Designing a nanobody against a PilZ domain-containing protein

The target, a PilZ domain-containing protein from Pseudomonadota: MSTQDEYQERRKHQRFAAQRDGKPCIDILVAGKRITLNDLSIDGFSLPPDEALVEGETFDFEMRLIDGFGDRIRGQAIAVNEVNGLIGCQFVDLDPAQQRVLEEWLIVIVICGASVRLTPADAEAIVKGPSLI

The starting nanobody (VHH): EVQLQASGGGLVQAGGSLRLSCAASRSISSMRQTGWYRQAPGKQRELVASILRNGDTYYPDSVKGRFAISRDNAENTVYLQMNSLKPEDTAVYYCNTTGSSSEKFWGQGTQVTVSS

Structure prediction before any mutation:
């Protein structure tokens, strides 16, 4: 098994639990099913296995905040691997407006999850920085 | 509407190579994804290679390292280079493309037969 191919090609940015104050905060619609999202990064997310998720195929998705308030993110992603019982997915051609909504969601997640007080600028740097793992 | 024509199949001995072509009736440079699939008798159709608009490629483990997908935007054609062929690769091979609005287009298949 090639560790270089797996790690260099699949992770560019850190993934965060899709939680606010320890509770799930985002759900995602894929293949007619709406489920709570486990994690999120600027590059992608993970999903539980599903027959509709074929490695190497793109699929449509819609993410939203569970409280139903604010913008939704709609776009395409591709299933790229399976690790620890989850399907790793990457965004494909997310448009700039939706990219900005994604960044805003992640900034709030990082701020709410931090053990220390973070400015929005510090959180943004964490969201956009390289993965430490 | 995009029409796709797959060609290049045939009979080859194990260990041999074939190159499949998928010619599109219009530009493929704007297509979200183009892929090669195969279906052997009595089996489900499976993806064997895909290429995204940005050029990223994906392969299942069963063919990784042996198959290579490529795209020629000027010719509106996607290729599948198949090397080190095995009898288990025997199947009808199909190409498919997915447009920006998620519409899918399938081509007719081409038979690949790998003899031992």
């Amino acid at each position: 098994m090639s560790t270089q191919d797996e790690y260099q090609e699949r992770r560019k940015h850190q993934r965060f639990a899709a939680q606010r104050d320890g509770k799930p905060c985002i759900d995602i619609l894929v293949a007619g099913k709406r489920i709570t999202l486990n994690d999120l990064s600027i590059d992608g997310f993970s999903l539980p296995p599903d027959e509709a998720l074929v490695e190497g195929e793109t699929f449509d998705f819609e993410m939203r905040l569970i409280d139903g308030f604010g913008d939704r993110i709609r776009g395409q992603a591709i299933a790229v691997n399976e690790v620890n019982g989850l399907i790793g997915c990457q965004f494909v051609d997310l448009d700039p407006a939706q990219q900005r909504v994604l960044e805003e969601w992640l900034i709030v997640i990082v701020i709410c999850g931090a053990s220390v007080r973070l400015t929005p600028a510090d959180a943004e740097a964490i969201v956009k920085g390289p993965s430490l793992i | 509407e995009v029409q796709l024509q797959a060609s290049g199949g045939g009979l080859v001995q194990a260990g041999g190579s074939l190159r499949l072509s998928c010619a599109a009736s219009r530009s493929i440079s704007s297509m979200r994804q183009t892929g090669w699939y195969r279906q052997a008798p009595g089996k489900q159709r499976e993806l064997v290679a895909s290429i995204l608009r940005n050029g990223d490629t994906y392969y299942p483990d069963s063919v990784k390292g042996r198959f290579a997908i490529s795209r020629d935007n000027a010719e509106n054609t996607v290729y599948l280079q198949m090397n080190s062929l095995k009898p288990e690769d025997t199947a009808v091979y199909y190409c498919n493309t997915t447009g920006s609005s998620s519409e899918k287009f399938w081509g007719q298949g081409t038979q690949v037969t790998v003899s031992s």

The site comprises target strand residues G56, E57, T58, D60, Q76, I78, A79 and V80, and loop residues V54, E55, V92 and D93. It offers acidic side chains, exposed backbone and a hydrophobic patch. Numbering runs sequentially along each chain and follows no antibody scheme.

All structures and outcomes here are computed, and none is confirmed by experiment. Each step makes substitutions in the baseline, the best binder so far.

Step 1. Does T34M/N54E/G99T/S100E make the nanobody a weaker binder in the model? Prediction: no, a stronger one, and it becomes the baseline. These CDR positions make no steady contact before or after, although the new E54 lies near the like-charged target D93. The pose shifts: binder Q33 leaves target T58 and settles against G56, while framework Y37 gains contact with target V54 and a hydrogen bond to the E55 backbone. The benefit may be indirect, through loop shape, and no single substitution can claim it.

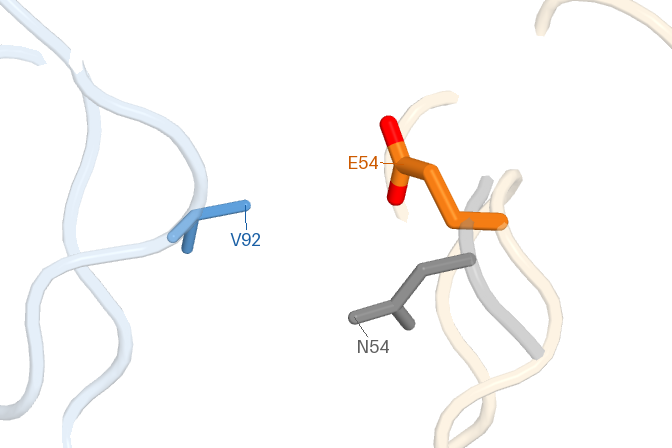
N54E near target V92, with the old side chain gray, the new one orange and target residues blue. Dashes in these pictures mark polar contacts in a single prediction; a bond that most other predictions lack is treated as absent in the text.

Step 2. Would an order for R32K/Q33M be expected to bring better or worse binding than the baseline? Prediction: far worse, with no reliable pose. In the baseline's CDR1, R32 forms a salt bridge with target D60 and a hydrogen bond with Q76, and Q33 hydrogen-bonds to the target G56 backbone. Lysine keeps the charge but lacks arginine's branched tip, and methionine lacks the amide. Either loss could matter.

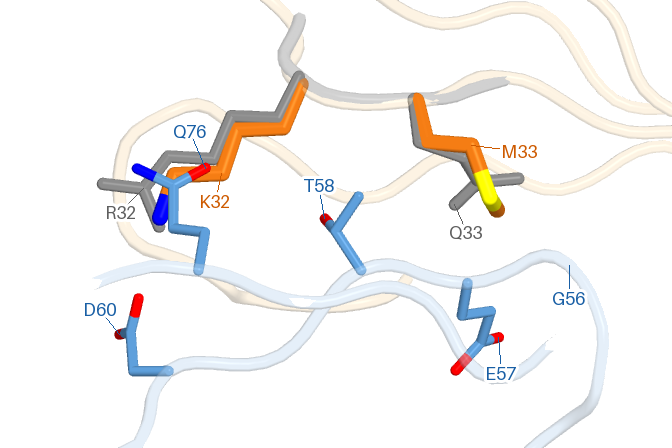
R32K/Q33M laid onto the baseline pose, beside target G56, E57, T58, D60 and Q76.

Step 3. Does Q33L/L52Q/Y58L/K104L weaken or strengthen modelled binding? Prediction: it weakens it greatly, and the model cannot place the binder with confidence. Leucine can reproduce neither Q33's hydrogen bond nor the salt bridge from CDR3's K104 to target E57. In CDR2, a polar glutamine replaces the L52 that rests on target V92, and the Y58 ring lying against target I78 and V80 is gone. The blame cannot be apportioned.

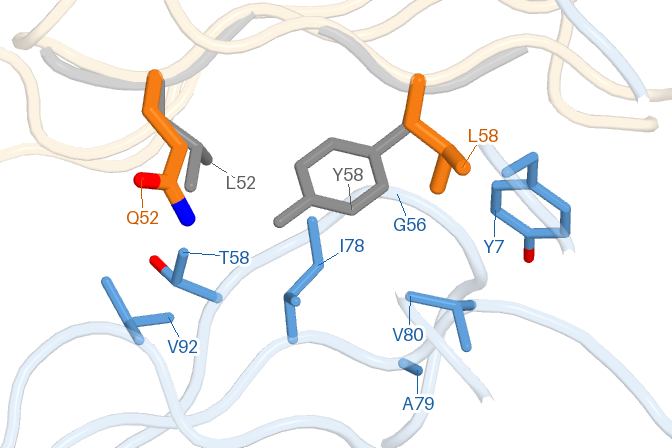
Y58L and L52Q laid onto the baseline pose, with target residues including I78, V80 and V92.

Step 4. Is the R32Y/Y58N/S102G/K104Q variant predicted to bind more strongly? Prediction: no, far more weakly, with no dependable pose. The binder gives up the positive charges facing target D60 and E57, along with the hydroxyl of CDR3's S102 that hydrogen-bonds to D60. A small polar asparagine also replaces the ring on the hydrophobic patch. An acidic site plausibly suffers from losing so many partners at once.

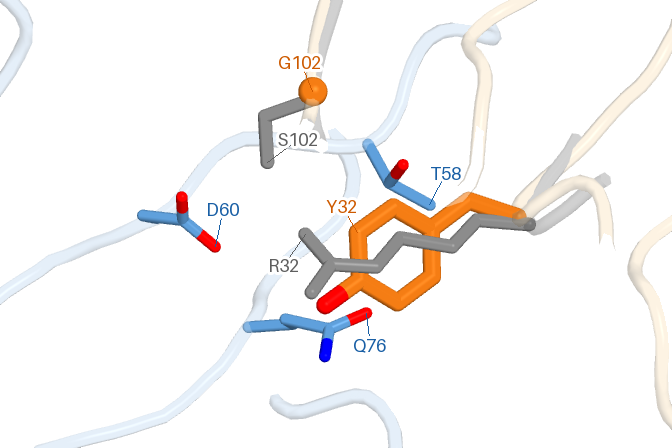
R32Y and S102G laid onto the baseline pose, near target T58, D60 and Q76.

Step 5. In which direction does L52I/Y58H shift expected affinity? Prediction: sharply downward. Binder L52 rests on target V92, whereas I52 only grazes T58, I78 and V92. Binder H58 keeps target V80 but exchanges I78 for G56. The pose shifts, returning Q33 to target T58 and pulling Y37 from target V54 and E55. Isoleucine's earlier branch and histidine's polarity may both fit the hydrophobic patch poorly.

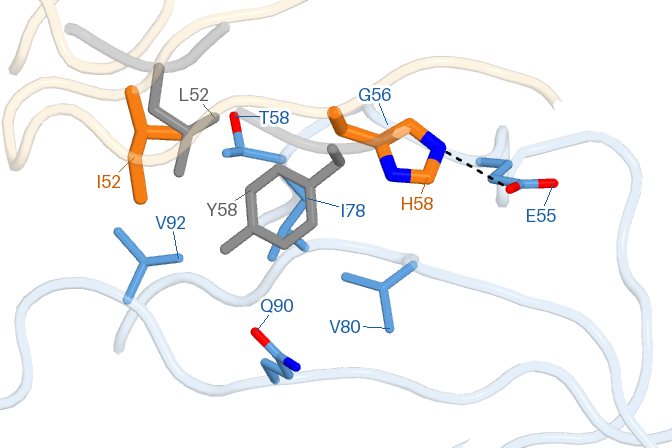
L52I/Y58H among target residues including G56, T58, I78, V80 and V92.

Step 6. Does S50G/T98S make this a weaker binder in the model? Prediction: yes, much weaker, and no convincing pose emerges. S50 in CDR2 sits against target G56 and hydrogen-bonds to its backbone, while T98 in CDR3 just brushes target E57 and T58. Glycine removes that hydrogen bond and adds flexibility, a plausible cause, though the smaller serine at 98 may contribute.

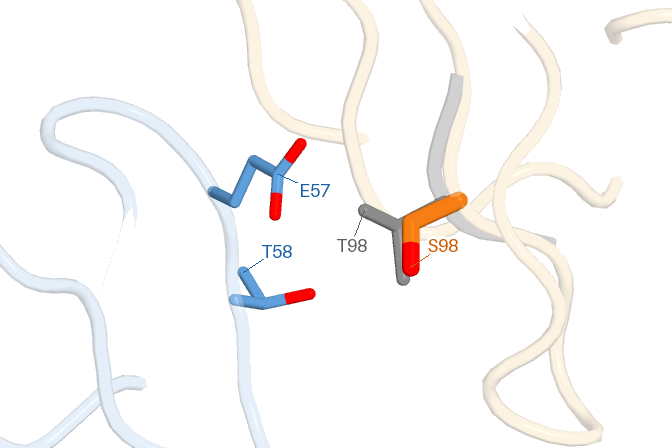
T98S laid onto the baseline pose, next to target E57 and T58.

Step 7. If you order R32K/N96S, should you expect better or worse binding? Prediction: far worse, with the binder's placement uncertain. Lysine again replaces the arginine that spans target D60 and Q76. In CDR3, N96 hydrogen-bonds to target E57, which the shorter serine may not reach. Both substitutions look conservative, so the exact reach of these polar groups may matter.

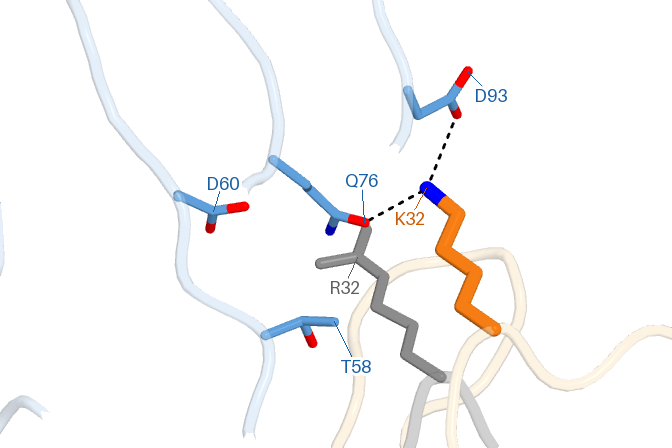
R32K with target T58, D60, Q76 and D93.

Step 8. Does R32K/Q33R weaken or strengthen computed binding? Prediction: it weakens it severely, leaving no trustworthy pose. An arginine at binder position 33 might seem suited to nearby target E57, but it replaces a shorter glutamine fitted against the G56 backbone. R32's links to target D60 and Q76 are also at stake. Every R32K variant so far fares badly, though always with a second substitution.

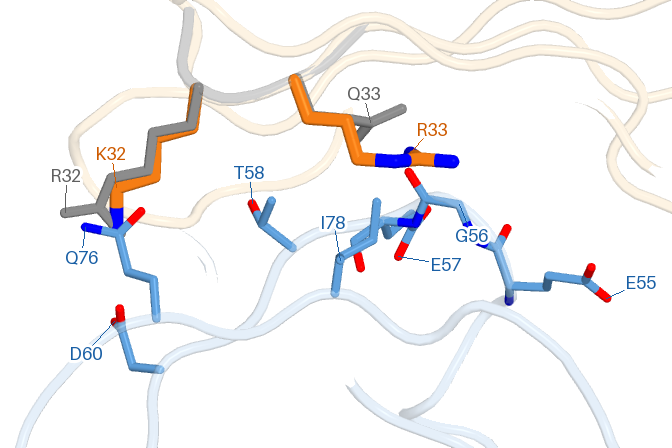
R32K/Q33R laid onto the baseline pose, with target residues including G56, E57, D60 and Q76.

Step 9. Is L52F/K104R predicted to bind more strongly? Prediction: no, much more weakly, and the model settles on no pose. Phenylalanine may be too bulky where binder L52 meets target V92. Binder K104 both pairs with target E57 and hydrogen-bonds to the T58 backbone, an arrangement that arginine's broader tip may not match despite its charge.

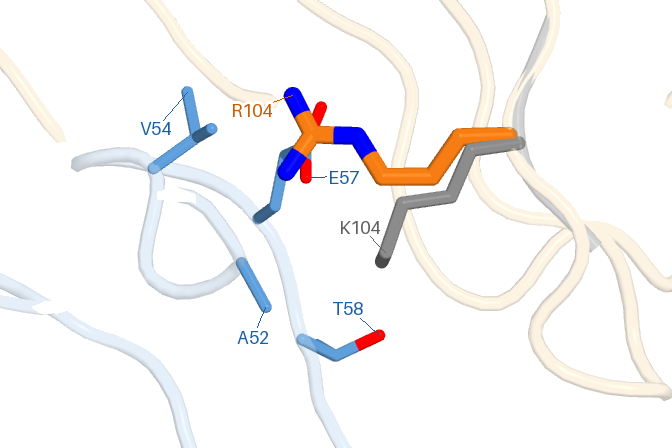
K104R laid onto the baseline pose, near target A52, V54, E57 and T58.

Step 10. Which way does Y58R/T98F move expected affinity? Prediction: steeply downward, without a credible pose. Arginine brings a charge to the spot where binder Y58 covers the nonpolar target I78 and V80. Phenylalanine adds a large ring where binder T98 lightly meets target E57 and T58. Misplaced charge, crowding or both could be responsible.

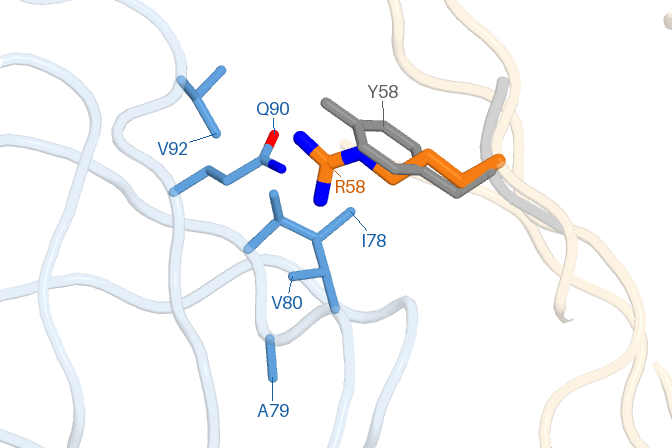
Y58R laid onto the baseline pose, with target I78, A79, V80, Q90 and V92.

Step 11. Does M34T/E54N/T99S/S102G make this a weaker binder in the model? Prediction: yes, weaker. Binder position 54 no longer holds a negative charge near target D93, but G102 loses serine's hydrogen bond to target D60. Positions 34 and 99 still make no steady contact. The pose shifts toward the starting contacts: binder R32 and Q33 engage target T58, and Y37 leaves target V54 and E55 for E57.

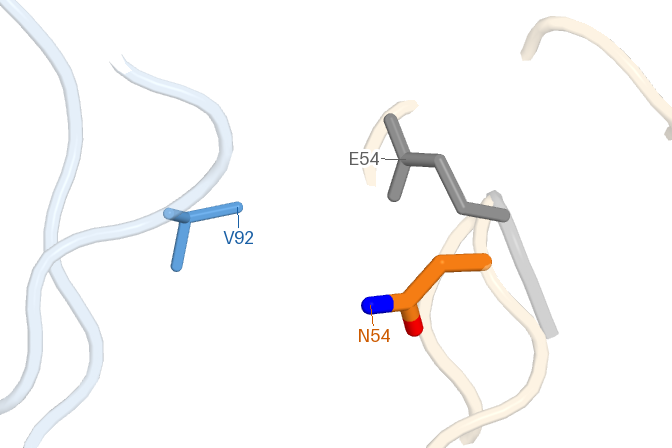
E54N beside target V92.

Step 12. Is an order for M34T/T99S/E100S/S102G expected to bring better or worse binding? Prediction: worse. The binder's new S100 only skims target Q76, the hydrogen bond to target D60 from position 102 disappears, and the contacts rearrange as in step 11. The two variants share M34T/T99S/S102G, which suggests that the cost lies within that trio without singling out a member.

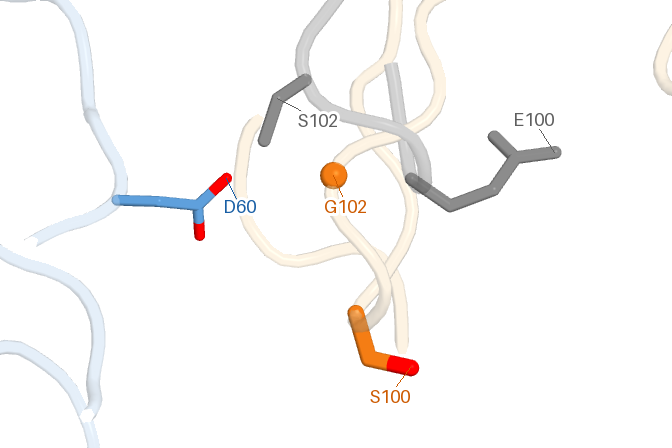
S102G and E100S with target D60.

Step 13. Does Y58I/K104Y weaken or strengthen modelled binding? Prediction: it weakens it greatly, and no pose is reliable. Isoleucine keeps binder position 58 hydrophobic but changes the shape presented to target I78 and V80. Tyrosine at binder position 104 cannot form lysine's salt bridge to target E57. That loss is a plausible cause, although the substitutions are not separated.

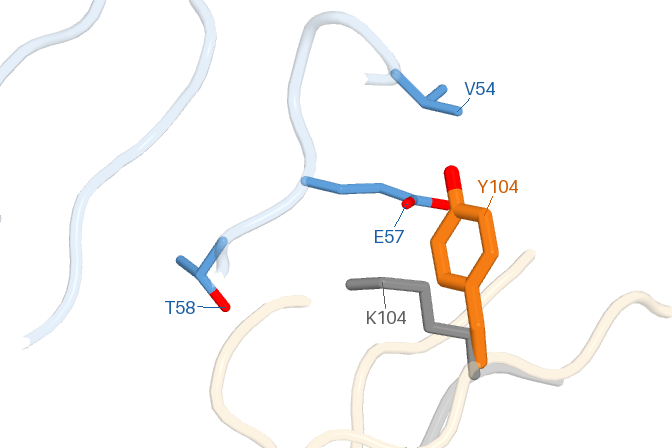
K104Y laid onto the baseline pose, near target V54, E57 and T58.

Step 14. Is R32S/Y58W predicted to bind more strongly? Prediction: no, far more weakly, with no well-defined pose. Serine has neither the charge nor the length that lets binder R32 engage target D60 and Q76. Tryptophan is larger than the tyrosine it replaces and may crowd target I78 and V80.

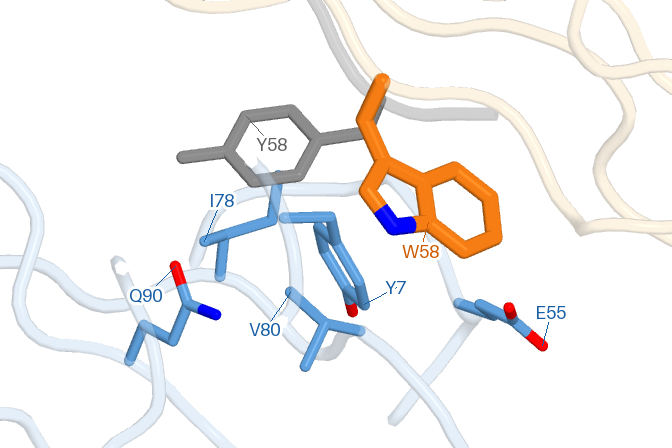
Y58W laid onto the baseline pose, with target Y7, E55, I78, V80 and Q90.

Step 15. In which direction does E54N/Y58L shift expected affinity? Prediction: upward, and this variant becomes the baseline. In CDR2, neutral N54 lightly touches target D93, removing the like-charge pairing. Binder L58 keeps target V80 and gives up I78, which binder L52 now contacts along with V92. Relief of repulsion and a better hydrophobic fit are both plausible. Y58L and E54N appear in the setbacks of steps 3 and 11 respectively, so their companions there probably do the harm.

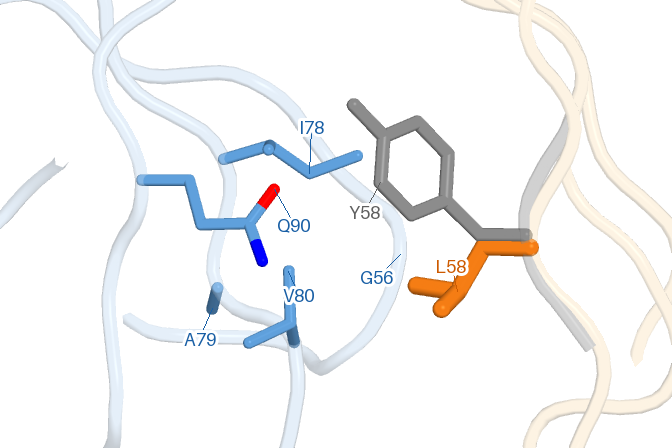
Y58L with target G56, I78, A79, V80 and Q90.

Step 16. Does S50A/L52V make this a weaker binder in the model? Prediction: yes, weaker. Binder A50 still sits against target G56 but has no hydroxyl to bond with its backbone. The shorter binder V52 keeps target V92 and loses I78. Binder Q33 gains contact with target T58, apparently too little to compensate.

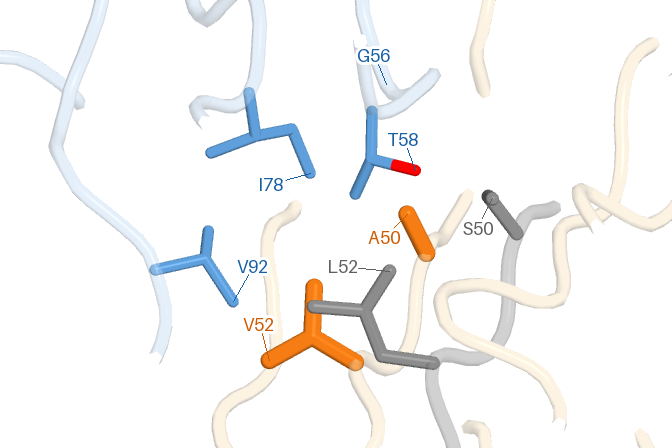
S50A/L52V with target G56, T58, I78 and V92.

The best design overall comes from step 15: EVQLQASGGGLVQAGGSLRLSCAASRSISSMRQMGWYRQAPGKQRELVASILRNGDTLYPDSVKGRFAISRDNAENTVYLQMNSLKPEDTAVYYCNTTTESSEKFWGQGTQVTVSS

It differs from the start by T34M/Y58L/G99T/S100E and is predicted to bind far better, with moderate confidence in the modelled interface.

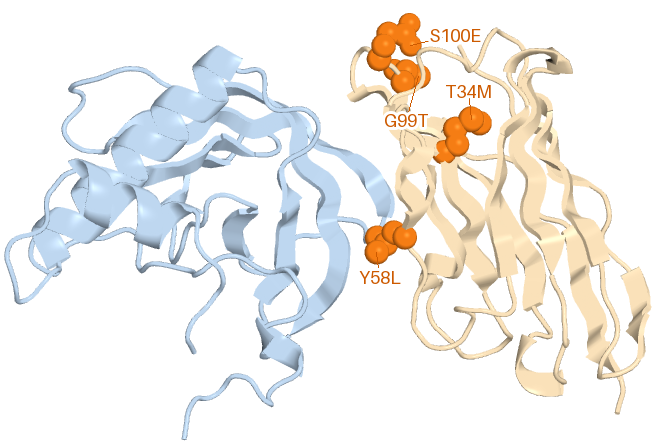
The whole final complex, with the target pale blue, the binder pale orange and side chains that differ from the start as orange spheres.

What does this target want from a binder? Since substitutions always come in groups, the preferences at single positions are inferences. On the acidic side, the predictions favor binder R32 and S102 facing target D60, and binder K104 and N96 facing target E57. Along the exposed backbone they favor hydrogen-bond donors: binder Q33 and S50 for target G56, and framework Y37 for target E55, with framework L47 lying alongside. On the hydrophobic patch they favor leucines, binder L52 against target I78 and V92 and binder L58 against target V80.

The predictions also lean toward a neutral binder residue 54 near target D93, and toward keeping binder M34, T99 and E100, although these three make no steady contact. They argue against removing the positive charges or hydrogen-bond donors, and against putting polar or oversized side chains on the hydrophobic patch. Even swaps between lysine and arginine, or from leucine to isoleucine or valine, appear only in variants predicted to bind worse.